Designing a nanobody against an HPt domain

The target is an HPt domain-containing protein from Eubacteriales, and the sequence shown may be just one domain of it. The site is almost entirely helical, formed by one stretch near the middle of the chain and another near its C-terminus.

Target sequence: MDSQIKAGLMAAGVDVDEALERFMGSEAMLSRFLKKFPADQGFAALTAALEAGDHEGAVNAAHTLKGLCGNLSIKPLFTGFDRQVALMRAGDWDGAAAMMPQLTEDYNRALEAILTLD

Starting nanobody: QVQLVESGGGLVQAGDSLTLSCAASGRSISHYTMGWFRQHPGKEREFVASISSSDGSTYYADSVKGRFTISRDDVKNMVYLQMNSLKPEDTAVYYCAATLVPYNAGRAKYYAYWGQGTQVTVSS

Predicted structure:
Amino acid sequence: MDSQIKAGLMAAGVDVDEALERFMGSEAMLSRFLKKFPADQGFAALTAALEAGDHEGAVNAAHTLKGLCGNLSIKPLFTGFDRQVALMRAGDWDGAAAMMPQLTEDYNRALEAILTLD
Amino acid sequence: QVQLVESGGGLVQAGDSLTLSCAASGRSISHYTMGWFRQHPGKEREFVASISSSDGSTYYADSVKGRFTISRDDVKNMVYLQMNSLKPEDTAVYYCAATLVPYNAGRAKYYAYWGQGTQVTVSS
Repeated sequence: MDSQIKAGLMAAGVDVDEALERFMGSEAMLSRFLKKFPADQGFAALTAALEAGDHEGAVNAAHTLKGLCGNLSIKPLFTGFDRQVALMRAGDWDGAAAMMPQLTEDYNRALEAILTLD
Repeated sequence: QVQLVESGGGLVQAGDSLTLSCAASGRSISHYTMGWFRQHPGKEREFVASISSSDGSTYYADSVKGRFTISRDDVKNMVYLQMNSLKPEDTAVYYCAATLVPYNAGRAKYYAYWGQGTQVTVSS
């Protein structure tokens, strides 16, 4: 993994050292899993569910995104989706929806950094 | 990060045409859904048009359908808004916006990157 690419991932909130521990120190394996992130449909599913008032779909999408971001150590997104799921489960759907601007910003930053792996 | 700079705004008469340009830098726009929003005085930003990164599909607000055309040139890293048959109601600050999360709901909150805006004024 190029040192400039690694620095870009870290600047976008990816804890590369933590993620490498999970992937047995393999930068190649981490890179392969990060490269799959842009194809994930979870964020689109989350936005569609929230716009449609589909509460079950929204919590399922957010919970799946939390797990994915946690496994890849994308820390701002993991923290954000974890909080959003907690709001959804407490029935605070307005609060959950209000998080979408910040989550969108963090998701775009992570995607920008990940796309440099190609 | 992608940076966006709009240009081409100005003062025109009702019925005139105008082309807005959005110059992107810092990143290629090839992966981004690109959009135009506008803000009338004292109002929230409203959706005008978007163009998908994946297949070039375009979407328009009902108020501009048939009059406005969005296009993109990924080689030049440019986005355009052709505005025909302009009306005084089109008077607004026009913003170029970008997102890597594709969706077609036309909501400003799903766009992460924004230009500074360009003023379009249509006199009757």

Every structure here is computed, and every binding outcome is inferred from those structures rather than measured. Numbering runs sequentially along each chain. All mutations are in the nanobody, and each design is compared with the parent sequence, the best one so far.

1. Q: How would you describe the predicted impact of L100I with Y103N on binding? A: Negative, most likely. In the parent, CDR3 residue L100 rests against target N108, L111, E112 and L115, with a backbone hydrogen bond to N108, while Y103 only grazes target T47. The mutant cannot be placed reliably. Isoleucine's earlier branch may fit poorly, but neither mutation can be singled out.

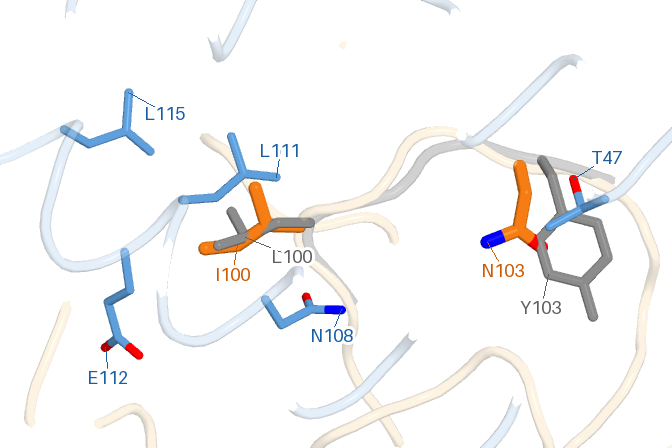
L100I and Y103N near target T47, N108, L111, E112 and L115, with old side chains gray, new ones orange and target residues blue. Only one of the repeated predictions is pictured each time, with dashes for its possible hydrogen bonds; some don't hold up in repeat predictions, and the text doesn't count them.

2. Q: Would Y32L with Y113R hurt the binder's modelled grip on the target? A: Yes, it would weaken binding. Y32 in CDR1 and Y113 in CDR3 both hydrogen-bond to target E112, and Y113 also leans on it and on target N108. Arginine might seem a natural partner for glutamate, yet the double mutant has no dependable binding position.

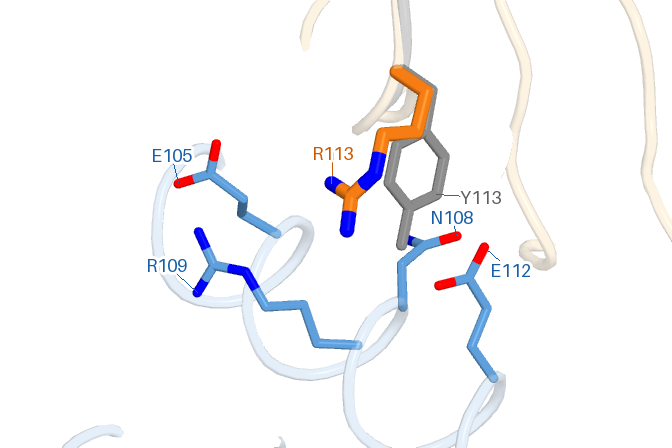
Y113R, laid onto the parent's pose, near target E105, N108, R109 and E112.

3. Q: What's the predicted binding verdict on Y110L? A: Unfavorable: weaker binding. This CDR3 tyrosine lies against target T47 and M100 and hydrogen-bonds to target E51. Leucine lacks both ring and hydroxyl, and either loss could explain why the modelled complex becomes uncertain.

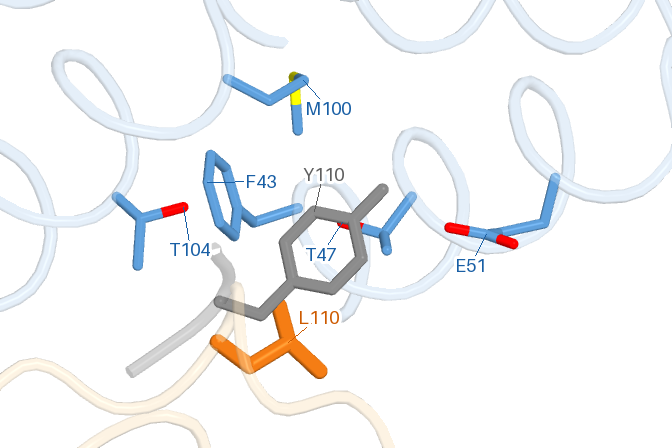
Y110L near target F43, T47, E51, M100 and T104.

4. Q: Is Y111D expected to bind less well than the parent sequence? A: Yes, less well. Y111 in CDR3 only brushes target T104, yet the aspartate version yields no trustworthy complex. So faint a contact explains little. Perhaps the ring supports the loop, or the acidic site repels an added negative charge.

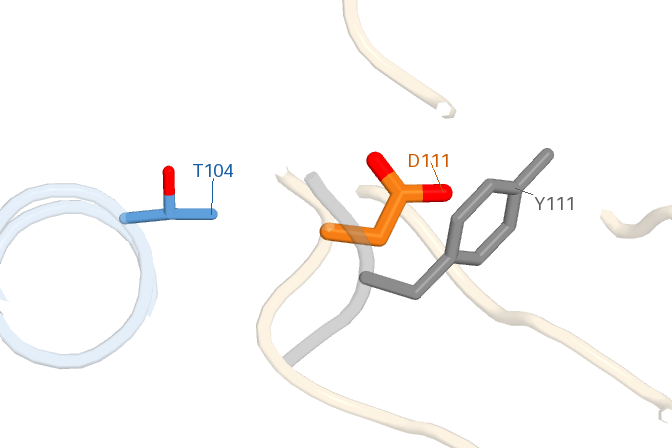
Y111D beside target T104.

5. Q: How would you describe the computed impact of Y32G? A: Negative, most likely. Glycine removes the CDR1 side chain that hydrogen-bonds to target E112, and the binder's placement becomes unclear. The lost bond, a looser loop or both may be responsible.

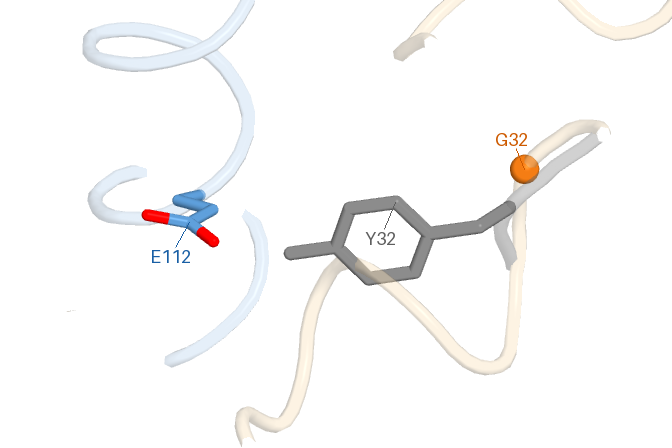
Y32G, laid onto the parent's pose, near target E112.

6. Q: Would A112S with Y113W hurt the predicted grip? A: No, it would improve it greatly. In CDR3, serine keeps alanine's contact with target N108 and adds hydrogen bonds to target E105 and N108. Tryptophan gives up tyrosine's hydrogen bond but still covers target N108 and E112. Elsewhere, binder V101 and Y110 now meet target T104, and V101 gains a backbone bond to N108, while binder K109 loses its salt bridge to target E51. The loop seems better seated, though the credit cannot be divided between the mutations. This design becomes the parent sequence.

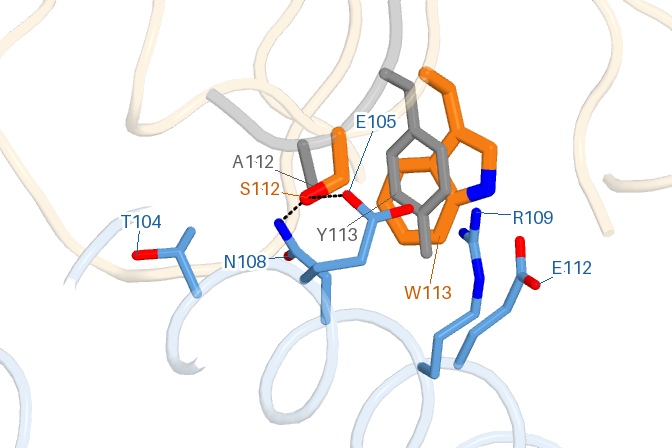
A112S and Y113W near target T104, E105, N108, R109 and E112.

7. Q: What's the modelled binding verdict on R27K? A: Indifferent: no real change. R27 in CDR1 lies along target E112 and hydrogen-bonds to its backbone. Lysine keeps the contact without the bond, and binder S112 loses its bond to target E105. Those bonds appear dispensable, and a long, positive side chain may be enough. The parent keeps arginine.

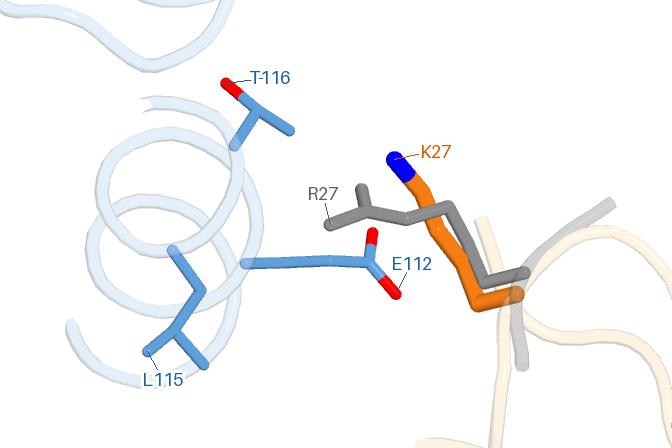
R27K near target E112, L115 and T116.

8. Q: Is Y32I predicted to bind less well than the parent? A: Yes, far less well. Isoleucine cannot make tyrosine's hydrogen bond to target E112, and no convincing complex emerges. Together with the glycine design, this suggests that CDR1 needs tyrosine's ring or hydroxyl here, and that hydrophobic bulk alone is no substitute.

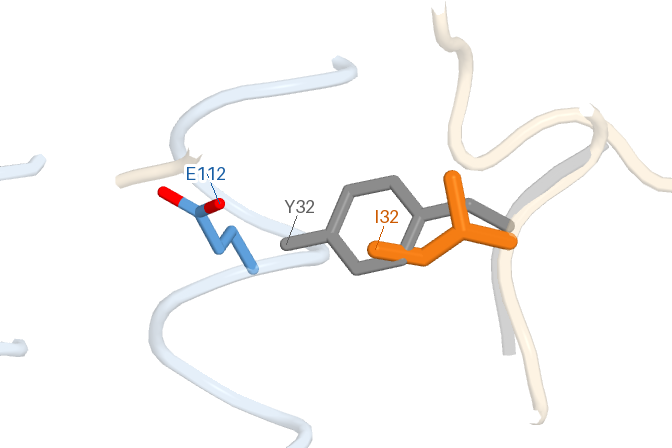
Y32I, laid onto the parent's pose, near target E112.

9. Q: How would you describe the expected impact of H31Y? A: Negative, most likely. At this CDR1 position, histidine and tyrosine both touch target L115, so the larger ring gains no new partner. Binder V101 loses contact with target T104, and binder R107 no longer rests against target E51. The binder may shift, but these contacts do not clearly explain the decline.

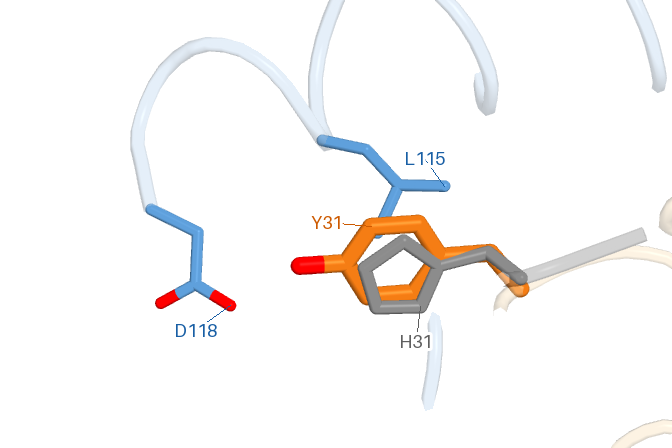
H31Y near target L115 and D118.

10. Q: Would Y110F hurt the computed grip on the target? A: Yes, it would weaken binding. Phenylalanine keeps the CDR3 ring against target T47 and T104 but cannot hydrogen-bond to target E51, and binder R107 also loses its close fit against E51. Since leucine likewise lacks the hydroxyl and fares worse than tyrosine, that group probably matters.

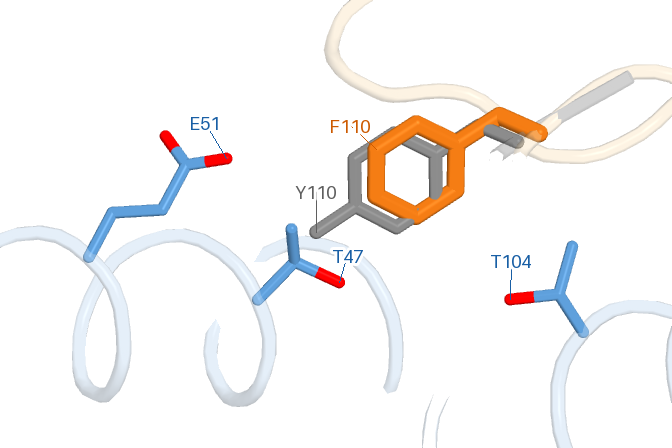
Y110F near target T47, E51 and T104.

11. Q: What's the predicted verdict on T99N? A: Unfavorable: weaker binding. T99 in CDR3 hydrogen-bonds to target N108, whereas asparagine only skims it, and binder R107 again eases away from target E51. Both side chains are polar, so the bond probably depends on threonine's particular geometry.

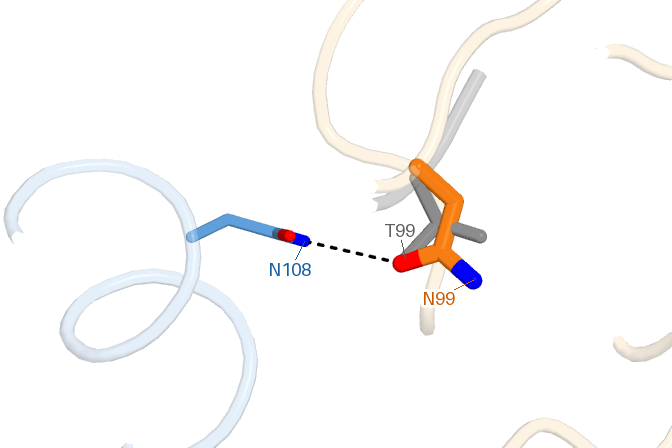
T99N beside target N108.

12. Q: Is R27S expected to bind less well than the parent? A: Yes, much less well. Arginine reaches from CDR1 to target E112, but serine makes no lasting contact with the target. Given that lysine is tolerated, the position seems to need length, positive charge or both.

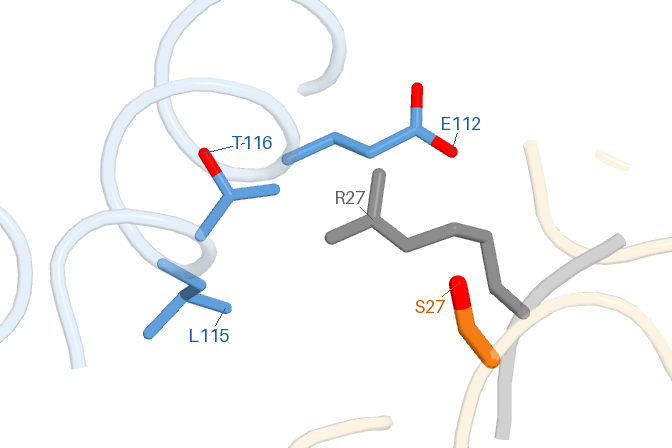
R27S near target E112, L115 and T116.

13. Q: How would you describe the modelled impact of K109Q? A: Positive, most likely. With its earlier salt bridge already gone, this CDR3 lysine only brushes target E51, P101 and T104. Glutamine is just as lightly engaged, with target M100, P101 and T104, and binder V101 loses contact with T104. The contacts leave the gain unexplained, though shedding a poorly paired charge may help. K109Q joins the parent sequence.

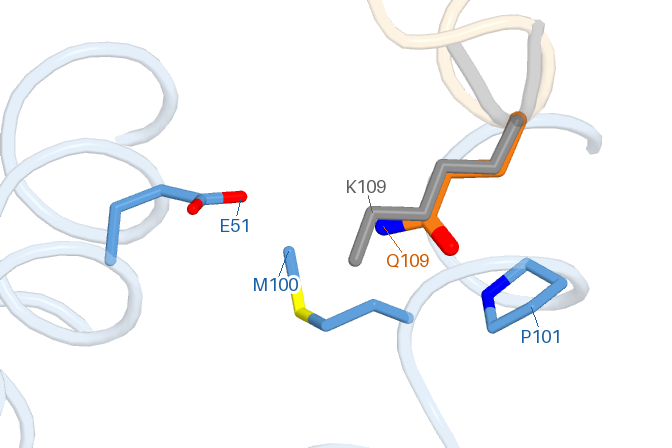
K109Q near target E51, M100 and P101.

14. Q: Would R107H hurt the predicted grip? A: No, binding should hold steady. R107 in CDR3 rests against target E51 and forms a salt bridge with it. Histidine has no stable target contact, while binder V101 regains target T104. Either the bridge contributes little or the regained contact offsets its loss. The parent is unchanged.

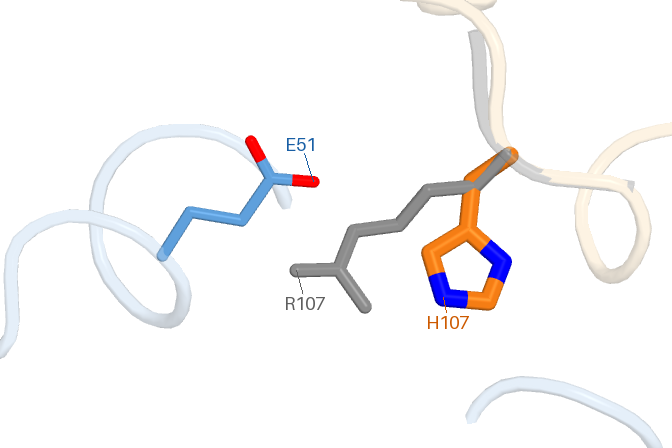
R107H near target E51.

15. Q: What's the computed binding verdict on H31R? A: Favorable: stronger binding. Arginine preserves this CDR1 position's contact with target L115 and adds a salt bridge to D118, in a target loop. Histidine and tyrosine make no such bridge, so reach combined with positive charge is the likely advantage. H31R is carried forward.

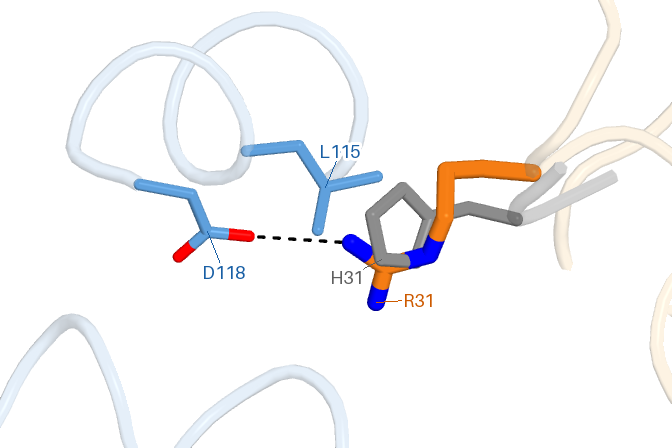
H31R near target L115 and D118.

16. Q: Is S112L predicted to bind less well than the parent? A: Yes, far less well. Leucine presses against target E105, N108 and R109 but forfeits the CDR3 serine's hydrogen bond to N108. Binder Y32 and R107 also lose their close fit against target E112 and E51, respectively. A bulky, nonpolar group probably crowds a polar spot that accommodates alanine or serine.

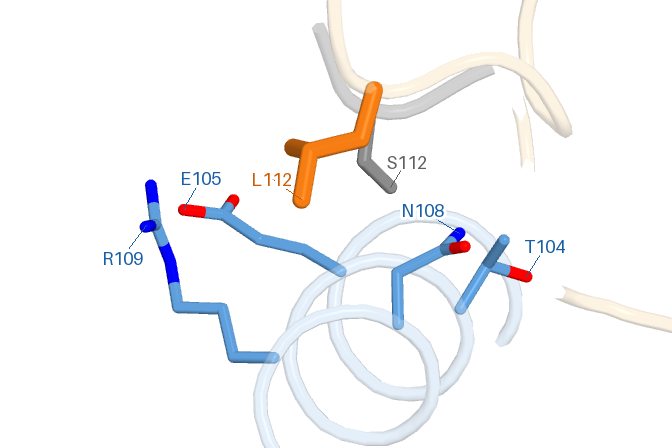
S112L near target T104, E105, N108 and R109.

The best design overall is design 15, which carries H31R, K109Q, A112S and Y113W. Its interface is modelled with confidence, and its predicted binding is far better than that of the starting nanobody.

Final sequence: QVQLVESGGGLVQAGDSLTLSCAASGRSISRYTMGWFRQHPGKEREFVASISSSDGSTYYADSVKGRFTISRDDVKNMVYLQMNSLKPEDTAVYYCAATLVPYNAGRAQYYSWWGQGTQVTVSS

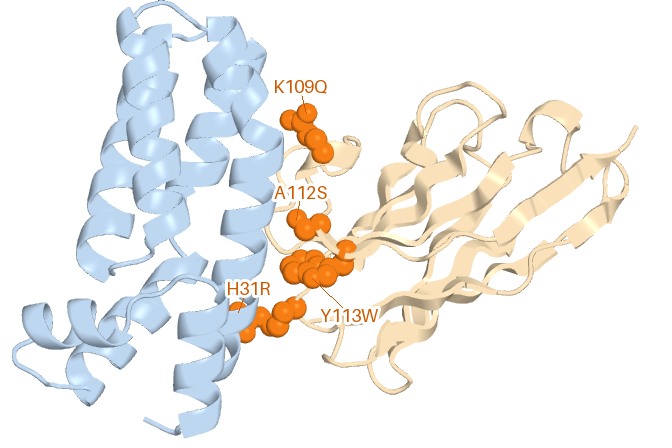
The whole final complex, with the target pale blue, the binder pale orange and side chains that differ from the start as orange spheres.

What does this target want from a binder? The predictions favor hydrogen bonds and close packing around target N108 and E112. Binder T99, S112 and the backbones of L100 and V101 bond to N108, Y32 bonds to E112, and W113 covers both, though S112 and W113 are only tested as a pair. Nonpolar L100 meets target L111 and L115, and V101 meets target F43 and Y107.

Around this center, the predictions favor arginine or lysine at binder position 27, arginine at 31 to reach target D118, and tyrosine at 110 to bond with target E51. Glutamine is preferred to lysine at binder position 109, while 107 tolerates histidine. They disfavor replacing binder Y32 or Y110 with nonpolar residues, shortening R27 to serine, or placing tyrosine at 31, asparagine at 99, aspartate at 111 or leucine at 112.